# Designing a minibinder for a Marinicauda response regulator

The target is a response regulator from Marinicauda, or possibly one domain of it.

Target sequence: MPRSRPTVLVVEDDAIIALDMKSMLEQCGCVVMGPASSIERALTLLESETPDAGVLDINLREERIWPVARALHERGTPFVLASGYSRVEVDPAFQSAPLLSKPVLISDIRRGLARIGILKDGG

The site centers on a helix bearing nonpolar Ala15, Ile16, Ile17 and Leu19, flanked by acidic Glu12, Asp13, Asp14 and Asp20. Around these lie the target's Ser23, Met24, Ser37, Pro103 and Leu105, and its basic Arg41, Arg61 and Lys102.

The starting binder has 63 residues: GEFERALARAQPLLRSPEGHRSYLAIDREFWAEFVRRVGRLPDPREEFAIAAAALFEFLRQNQ

Folding the sequences together gives this model.
């Protein structure tokens, strides 16, 4: 019963797509941490605070999200993954995380966050 | 301002698969041109500037 707004880390390398994601998460009642455009920036943010969840783009420009996913996993912080690819190799350690297809819609966010216990099923 | 209006206008287009791909193709082209011309990866302010320029070009192509 978290009546404070959940804080969600967003990792997305494109600033415009990240702003759109932030807008959708705010419409869902979340506070956005970041958005972070890289693994390094995301990990730096995590040094200061731990979010309630993550929305993580699997493929950043020349990197894969797994160091951030691992950092969240080690903290017990759940997350959803996003990919623009129909066939994407998800690290076996994280195959239980919901996988959203880009472009991500607000309904996808609501469903994904509900599956990880961050939002209630009611919308 | 002008950027906020552009973003609002673009959002429904960006939420379609075709618009999403079209915008990202422009962003990738602009990113590649930056790296080629400047010789290094953009920093966060430069990443935003590249993405914003791509957004305006995307909207121009969709008029």
């Amino acid at each position: 019963m978290p009546r404070s707004r959940p804080t969600v880390l967003v990792v997305e390398d494109d600033a415009i797509i990240a702003l759109d994601m932030k807008s959708m998460l705010e419409q869902c009642g979340c506070v956005v941490m970041g958005p972070a455009s890289s693994i390094e920036r995301a990990l730096t943010l995590l040094e200061s605070e731990t979010p309630d969840a993550g929305v993580l783009d699997i493929n950043l420009r020349e990197e894969r999200i797994w160091p951030v996913a691992r950092a969240l996993h080690e903290r017990g912080t759940p997350f959803v993954l996003a990919s623009g690819y129909s066939r994407v190799e998800v690290d076996p350690a994280f195959q239980s995380a919901p996988l959203l297809s880009k472009p991500v819609l607000i309904s996808d966010i609501r469903r994904g966050l509900a599956r990880i216990g961050i939002l209630k099923d009611g919308g | 301002g002008e950027f906020e209006r552009a973003l609002a206008r673009a959002q429904p287009l960006l939420r379609s698969p075709e618009g999403h791909r079209s915008y990202l193709a422009i962003d990738r082209e602009f990113w590649a041109e930056f790296v080629r011309r400047v010789g290094r990866l953009p920093d966060p302010r430069e990443e935003f500037a590249i993405a914003a320029a791509a957004l305006f070009e995307f909207l121009r192509q969709n008029q």

Its first helix meets the area around target Leu19 and Asp20, its second covers target Asp14 and Ile17, and its third reaches target Ala15, Ile16 and Ser37. All structures and outcomes here are computed predictions, with no binding measured. Each design makes substitutions in the current lead, the best binder so far.

## What happens with Gln11 to Glu and Pro17 to Glu?

Predicted affinity decreases sharply. In the starting binder, Gln11 hydrogen-bonds to target Asp20 and Pro17 rests against target Pro103. The variant cannot be placed reliably, though repulsion between its Glu11 and target Asp20 is a plausible cause.

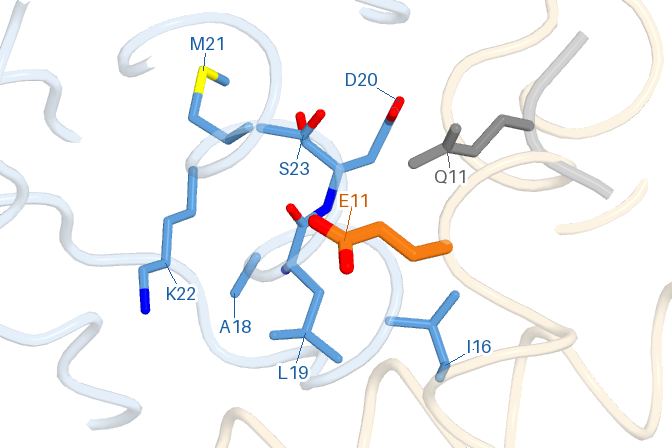
Gln11 to Glu is overlaid on the earlier pose near target Leu19, Asp20 and Ser23, with the old side chain gray, the new one orange and target residues blue. Here and below, any dashes link polar atoms that lie close in one sampled model; the text follows the consensus of the predictions, so the two can differ.

## How do Trp31 to Phe and Phe48 to Ser fare?

This design is far less likely to bind, by the model. Binder Trp31 lies against target Arg61, and binder Phe48 against target Ala15. Both replacements are smaller and may sacrifice packing, but no dependable complex emerges to confirm this.

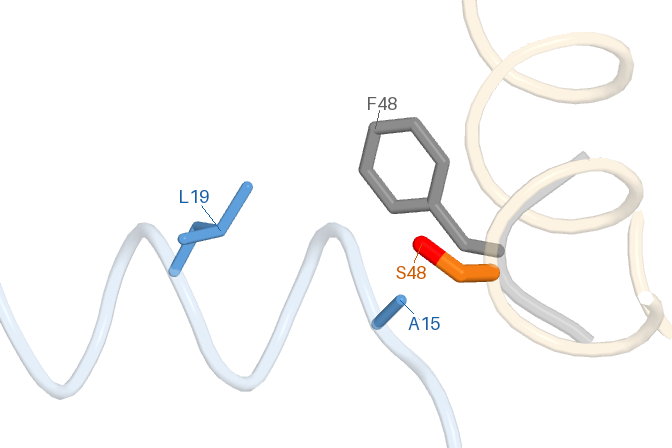
Phe48 to Ser is laid onto the earlier pose beside target Ala15 and Leu19.

## What follows from Leu7 to Gln and Glu47 to Asp?

The pair is predicted to be very damaging. The binder's Leu7, which touches target Leu19, turns polar, while its Glu47, which hydrogen-bonds to target Ser37, becomes shorter. Either contact could suffer, although the new arrangement is uncertain.

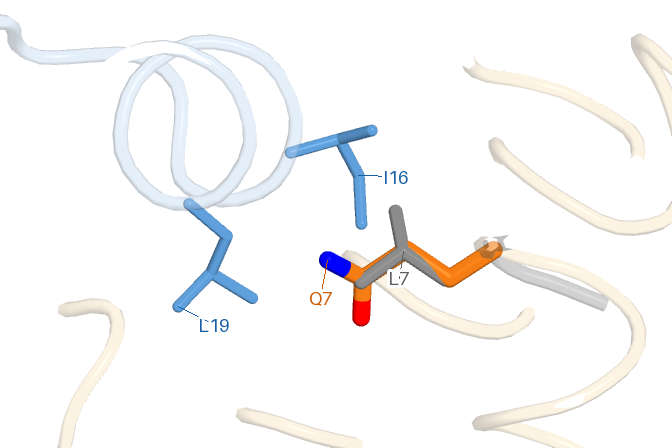
Leu7 to Gln is shown with target Ile16 and Leu19.

## What about Tyr23 to Thr, Glu47 to Asp and Ala51 to Asp?

The result is a much poorer predicted binder, with no trustworthy placement. Binder Tyr23 hydrogen-bonds to target Asp14 and covers target Ile16 and Ile17, which threonine probably cannot match. The binder's Ala51 only grazes target Asp14, Ala15 and Ile16, so aspartate may bring charge into unsuitable surroundings. The bond to target Ser37 is again at risk.

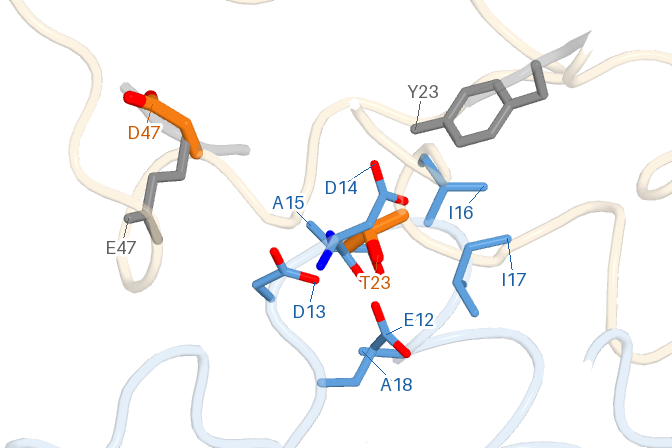
Tyr23 to Thr and Glu47 to Asp are overlaid on the earlier pose near target Asp14, Ile16 and Ile17.

## What do Pro17 to Leu and Leu24 to Tyr do?

They greatly decrease predicted affinity. On the binder's second helix, Pro17 meets target Pro103 and Leu24 meets target Asp14. Both side chains grow, but without a credible model of the complex the cause stays open.

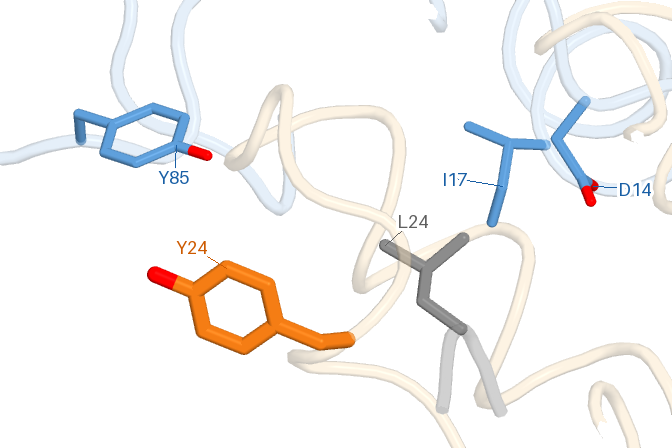
Leu24 to Tyr is superimposed on the earlier pose beside target Asp14, Ile17 and Tyr85.

## How do Leu7 to Phe and Trp31 to Tyr fare?

Predicted affinity increases, and this design becomes the current lead. Where binder Leu7 touches target Leu19, phenylalanine also reaches target Ile16 and Asp20. Binder Tyr31 keeps the contact with target Arg61. Broader coverage of the target helix may explain the gain, though neither substitution is tested alone.

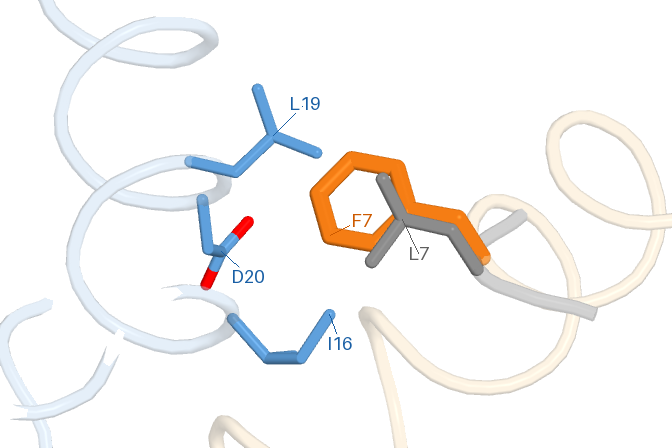
Leu7 to Phe appears with target Ile16, Leu19 and Asp20.

## What happens with Phe3 to Pro, Phe7 to Leu and Leu24 to Tyr?

Together they are predicted to be highly damaging. Binder Phe3 and Phe7 both cover target Ile16 and Leu19, whereas proline just brushes target Ile16 and leucine retains only target Asp20. Binder Pro17 also leaves target Pro103. The new Tyr24 hydrogen-bonds to target Glu12 and Lys102, and binder Ala51 settles against target Ile16, but these gains apparently cannot offset the losses.

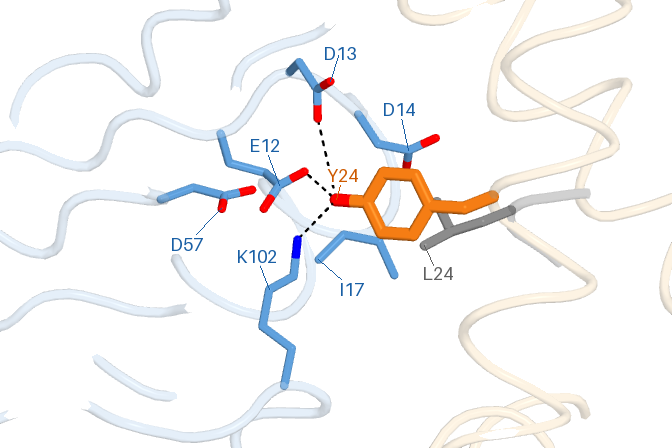
Leu24 to Tyr is shown among target Glu12, Asp14, Ile17 and Lys102.

## What comes of Ser16 to Ala and Glu47 to Lys?

By the model, binding becomes much less likely, and the binder's position is unresolved. In the current lead, Glu47 hydrogen-bonds to target Ser37 and forms a salt bridge with target Arg41, which lysine might repel. Binder Ser16, in a loop, only skims target Pro103.

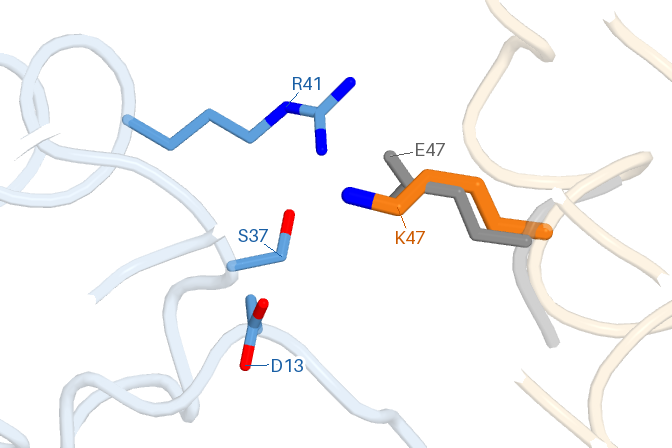
Glu47 to Lys is laid onto the earlier pose near target Asp13, Ser37 and Arg41.

## What is the effect of Phe7 to Arg and Arg15 to Ile?

Predicted affinity falls steeply. The binder's Phe7 gives way to a charge beside nonpolar target Ile16 and Leu19. Its Arg15, which lies along target Met24 and Leu105, makes a salt bridge with target Asp20 that isoleucine cannot form. Both changes may matter, but the variant has no reliable geometry.

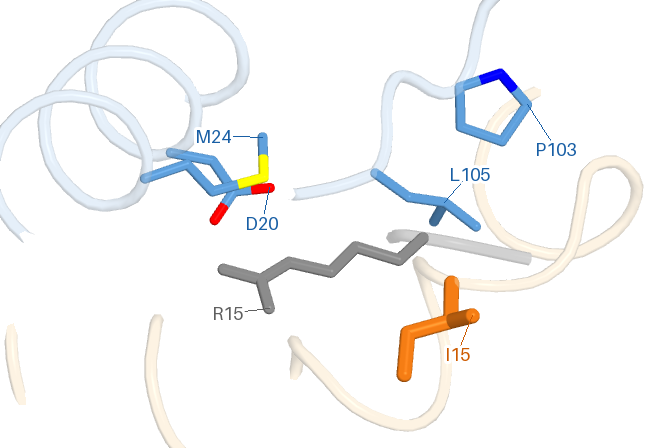
Arg15 to Ile is overlaid on the earlier pose with target Asp20, Met24, Pro103 and Leu105.

## What about Leu24 to Phe, Pro44 to Arg and Leu55 to Phe?

This is a far poorer predicted binder. Unlike the leucine against target Asp14, binder Phe24 finds no stable partner. Binder Arg44 replaces packing against target Arg41 with a nearby like charge, probably a repulsive one. The binder's Phe55 still meets target Ile16, but its Pro17 loses target Pro103.

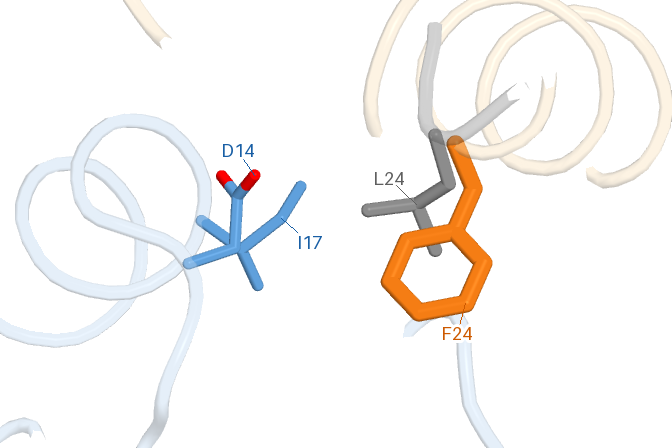
Leu24 to Phe appears beside target Asp14 and Ile17.

## What follows from Arg15 to Asp, Pro17 to Val and Glu47 to Val?

The combination is predicted to be severely damaging. It removes the side chains that form salt bridges with target Asp20 and Arg41, and the proline against target Pro103. Binder Asp15 may also repel target Asp20, though the complex is too uncertain to tell.

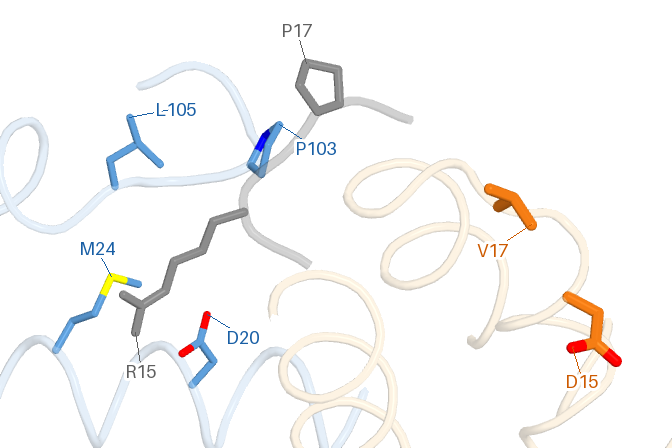
Arg15 to Asp and Pro17 to Val are superimposed on the earlier pose near target Asp20, Met24, Pro103 and Leu105.

## What do Gln11 to Arg and Phe48 to Tyr do?

Predicted affinity decreases. The current lead's Gln11 hydrogen-bonds to target Asp20 and Ser23, and arginine trades these bonds for a salt bridge with that aspartate. Binder Tyr48 keeps little of the contact with target Ala15. A new charge pair does not guarantee a better design.

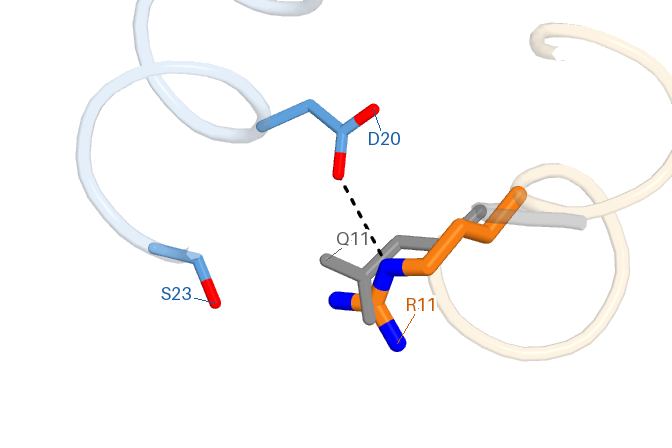
Gln11 to Arg is shown with target Asp20 and Ser23.

## What comes of His20 to Tyr, Leu24 to Arg and Asp27 to Ser?

The set is predicted to be advantageous, and all three join Phe7 and Tyr31 in the current lead. Binder Tyr20 keeps histidine's contacts with target Ile17, Lys102 and Pro103 and adds a hydrogen bond to that lysine. Binder Arg24 still lies against target Asp14, now with salt bridges to it and target Asp13.

Binder Ser27 gives up a salt bridge with target Arg61 but replaces a like charge near target Asp14 with a hydrogen bond. Binder Ala51 also closes against target Ile16. A better charge match to the acidic loop is a likely explanation, though individual contributions cannot be separated.

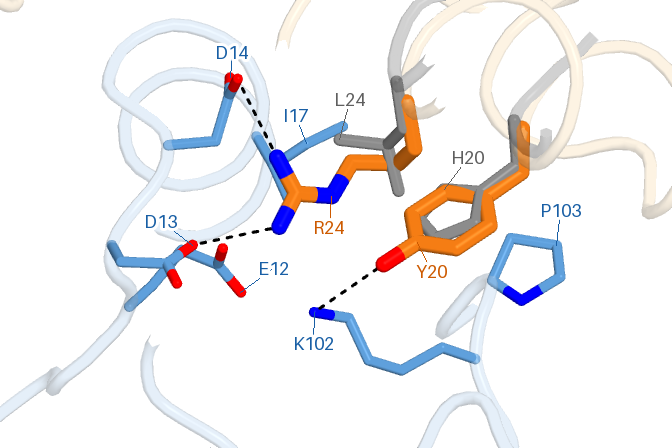
His20 to Tyr and Leu24 to Arg appear among target Asp13, Asp14, Ile17, Lys102 and Pro103.

## What happens with Gln11 to Asp, Glu47 to Lys and Leu55 to Met?

The model finds this design less likely to bind. Binder Asp11 swaps a hydrogen bond to target Asp20 for probable repulsion. The new lysine still bonds to target Ser37 and the methionine still touches target Ile16, but binder Arg24 and Pro44 lose their packing against target Asp14 and Arg41, respectively.

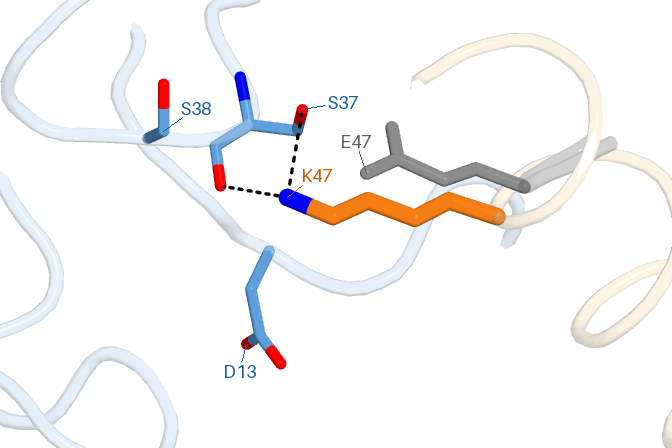
Glu47 to Lys is shown near target Asp13, Ser37 and Ser38.

## How do Gln11 to His and Ala52 to Ile fare?

They give a poorer predicted binder. Histidine preserves the hydrogen bond to target Asp20, and isoleucine, like alanine, hardly reaches target Ile16. The contacts do not explain the decline.

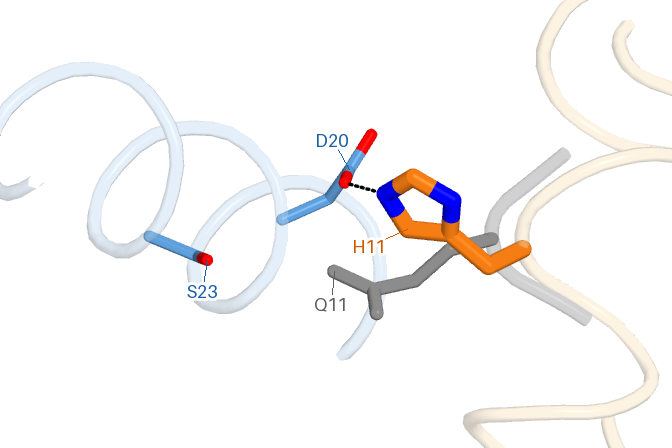
Gln11 to His appears beside target Asp20 and Ser23.

## What is the effect of Arg24 to Glu and Leu55 to Ala?

The pair is predicted to be damaging. Binder Glu24 pairs with target Lys102 but forfeits the salt bridges to target Asp13 and Asp14, possibly a poor trade. The binder's Ala55 still touches target Ile16 and its Phe3 gains target Ala15, while its Ala51 loses target Ile16 and its Arg15 loses target Met24.

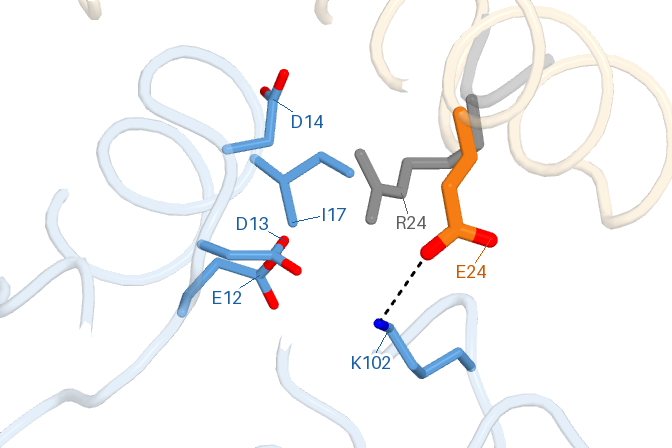
Arg24 to Glu is shown among target Glu12, Asp13, Asp14 and Lys102.

## What follows from Arg15 to Ser and Tyr20 to Asn?

Predicted affinity drops. Binder Ser15 loses the salt bridge to target Asp20 and merely grazes target Pro103 and Leu105, while binder Asn20 holds only target Pro103. Both seem too short to span this surface. Binder Arg24 also parts from target Asp14 and sits near the like charge of target Lys102.

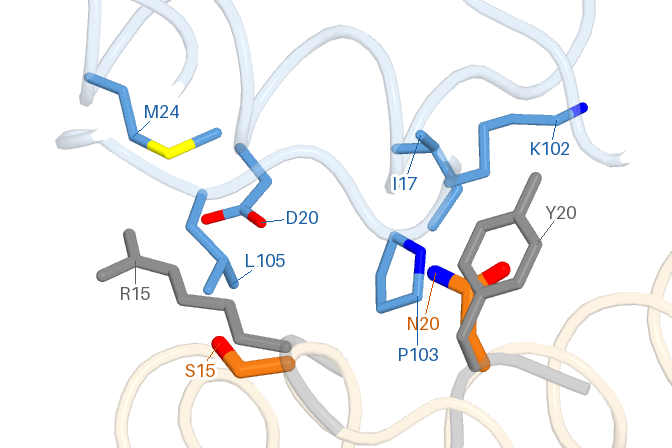
Tyr20 to Asn and Arg15 to Ser appear with target Ile17, Asp20, Lys102, Pro103 and Leu105.

## What does this target want from a binder?

The best design carries Leu7 to Phe, His20 to Tyr, Leu24 to Arg, Asp27 to Ser and Trp31 to Tyr, and is a far better predicted binder than the start.

Final sequence: GEFERAFARAQPLLRSPEGYRSYRAISREFYAEFVRRVGRLPDPREEFAIAAAALFEFLRQNQ

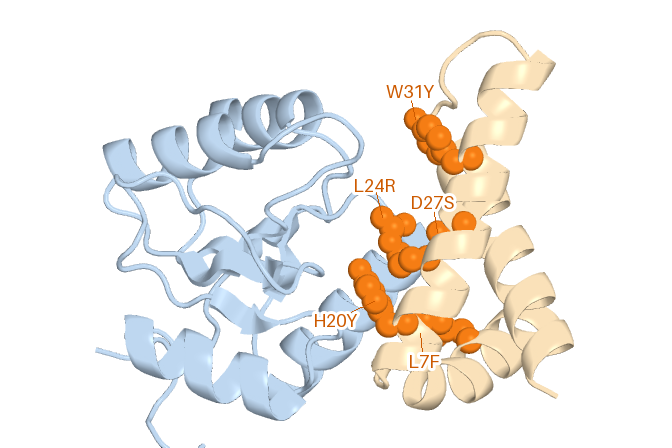
The final complex shows the target in pale blue and the binder in pale orange, with side chains that differ from the start as orange spheres.

Because substitutions always come in groups here, preferences at single positions are inferences. The predictions favor nonpolar cover for target Ala15, Ile16 and Leu19, supplied by binder Phe3, Phe7, Phe48, Ala51 and Leu55. They favor tyrosines at binder positions 20 and 23, whose rings meet target Ile17 and which hydrogen-bond to target Lys102 and Asp14, respectively.

Around that core, the predictions favor positive or neutral polar partners for the target's acids: binder Arg24 and Ser27 at the loop bearing target Asp13 and Asp14, and binder Arg15 and Gln11 at target Asp20. At the edges, binder Pro17, Tyr31 and Pro44 rest against target Pro103, Arg61 and Arg41, respectively, and binder Glu47 bonds to target Ser37. Every design that replaces binder Gln11, Pro17 or Glu47 fares worse.

The predictions argue against acids facing target Asp14 or Asp20, positive charges near target Arg41, aromatic rings at binder position 24, polar side chains at binder position 7, and small replacements for the rings that cover the target's nonpolar helix.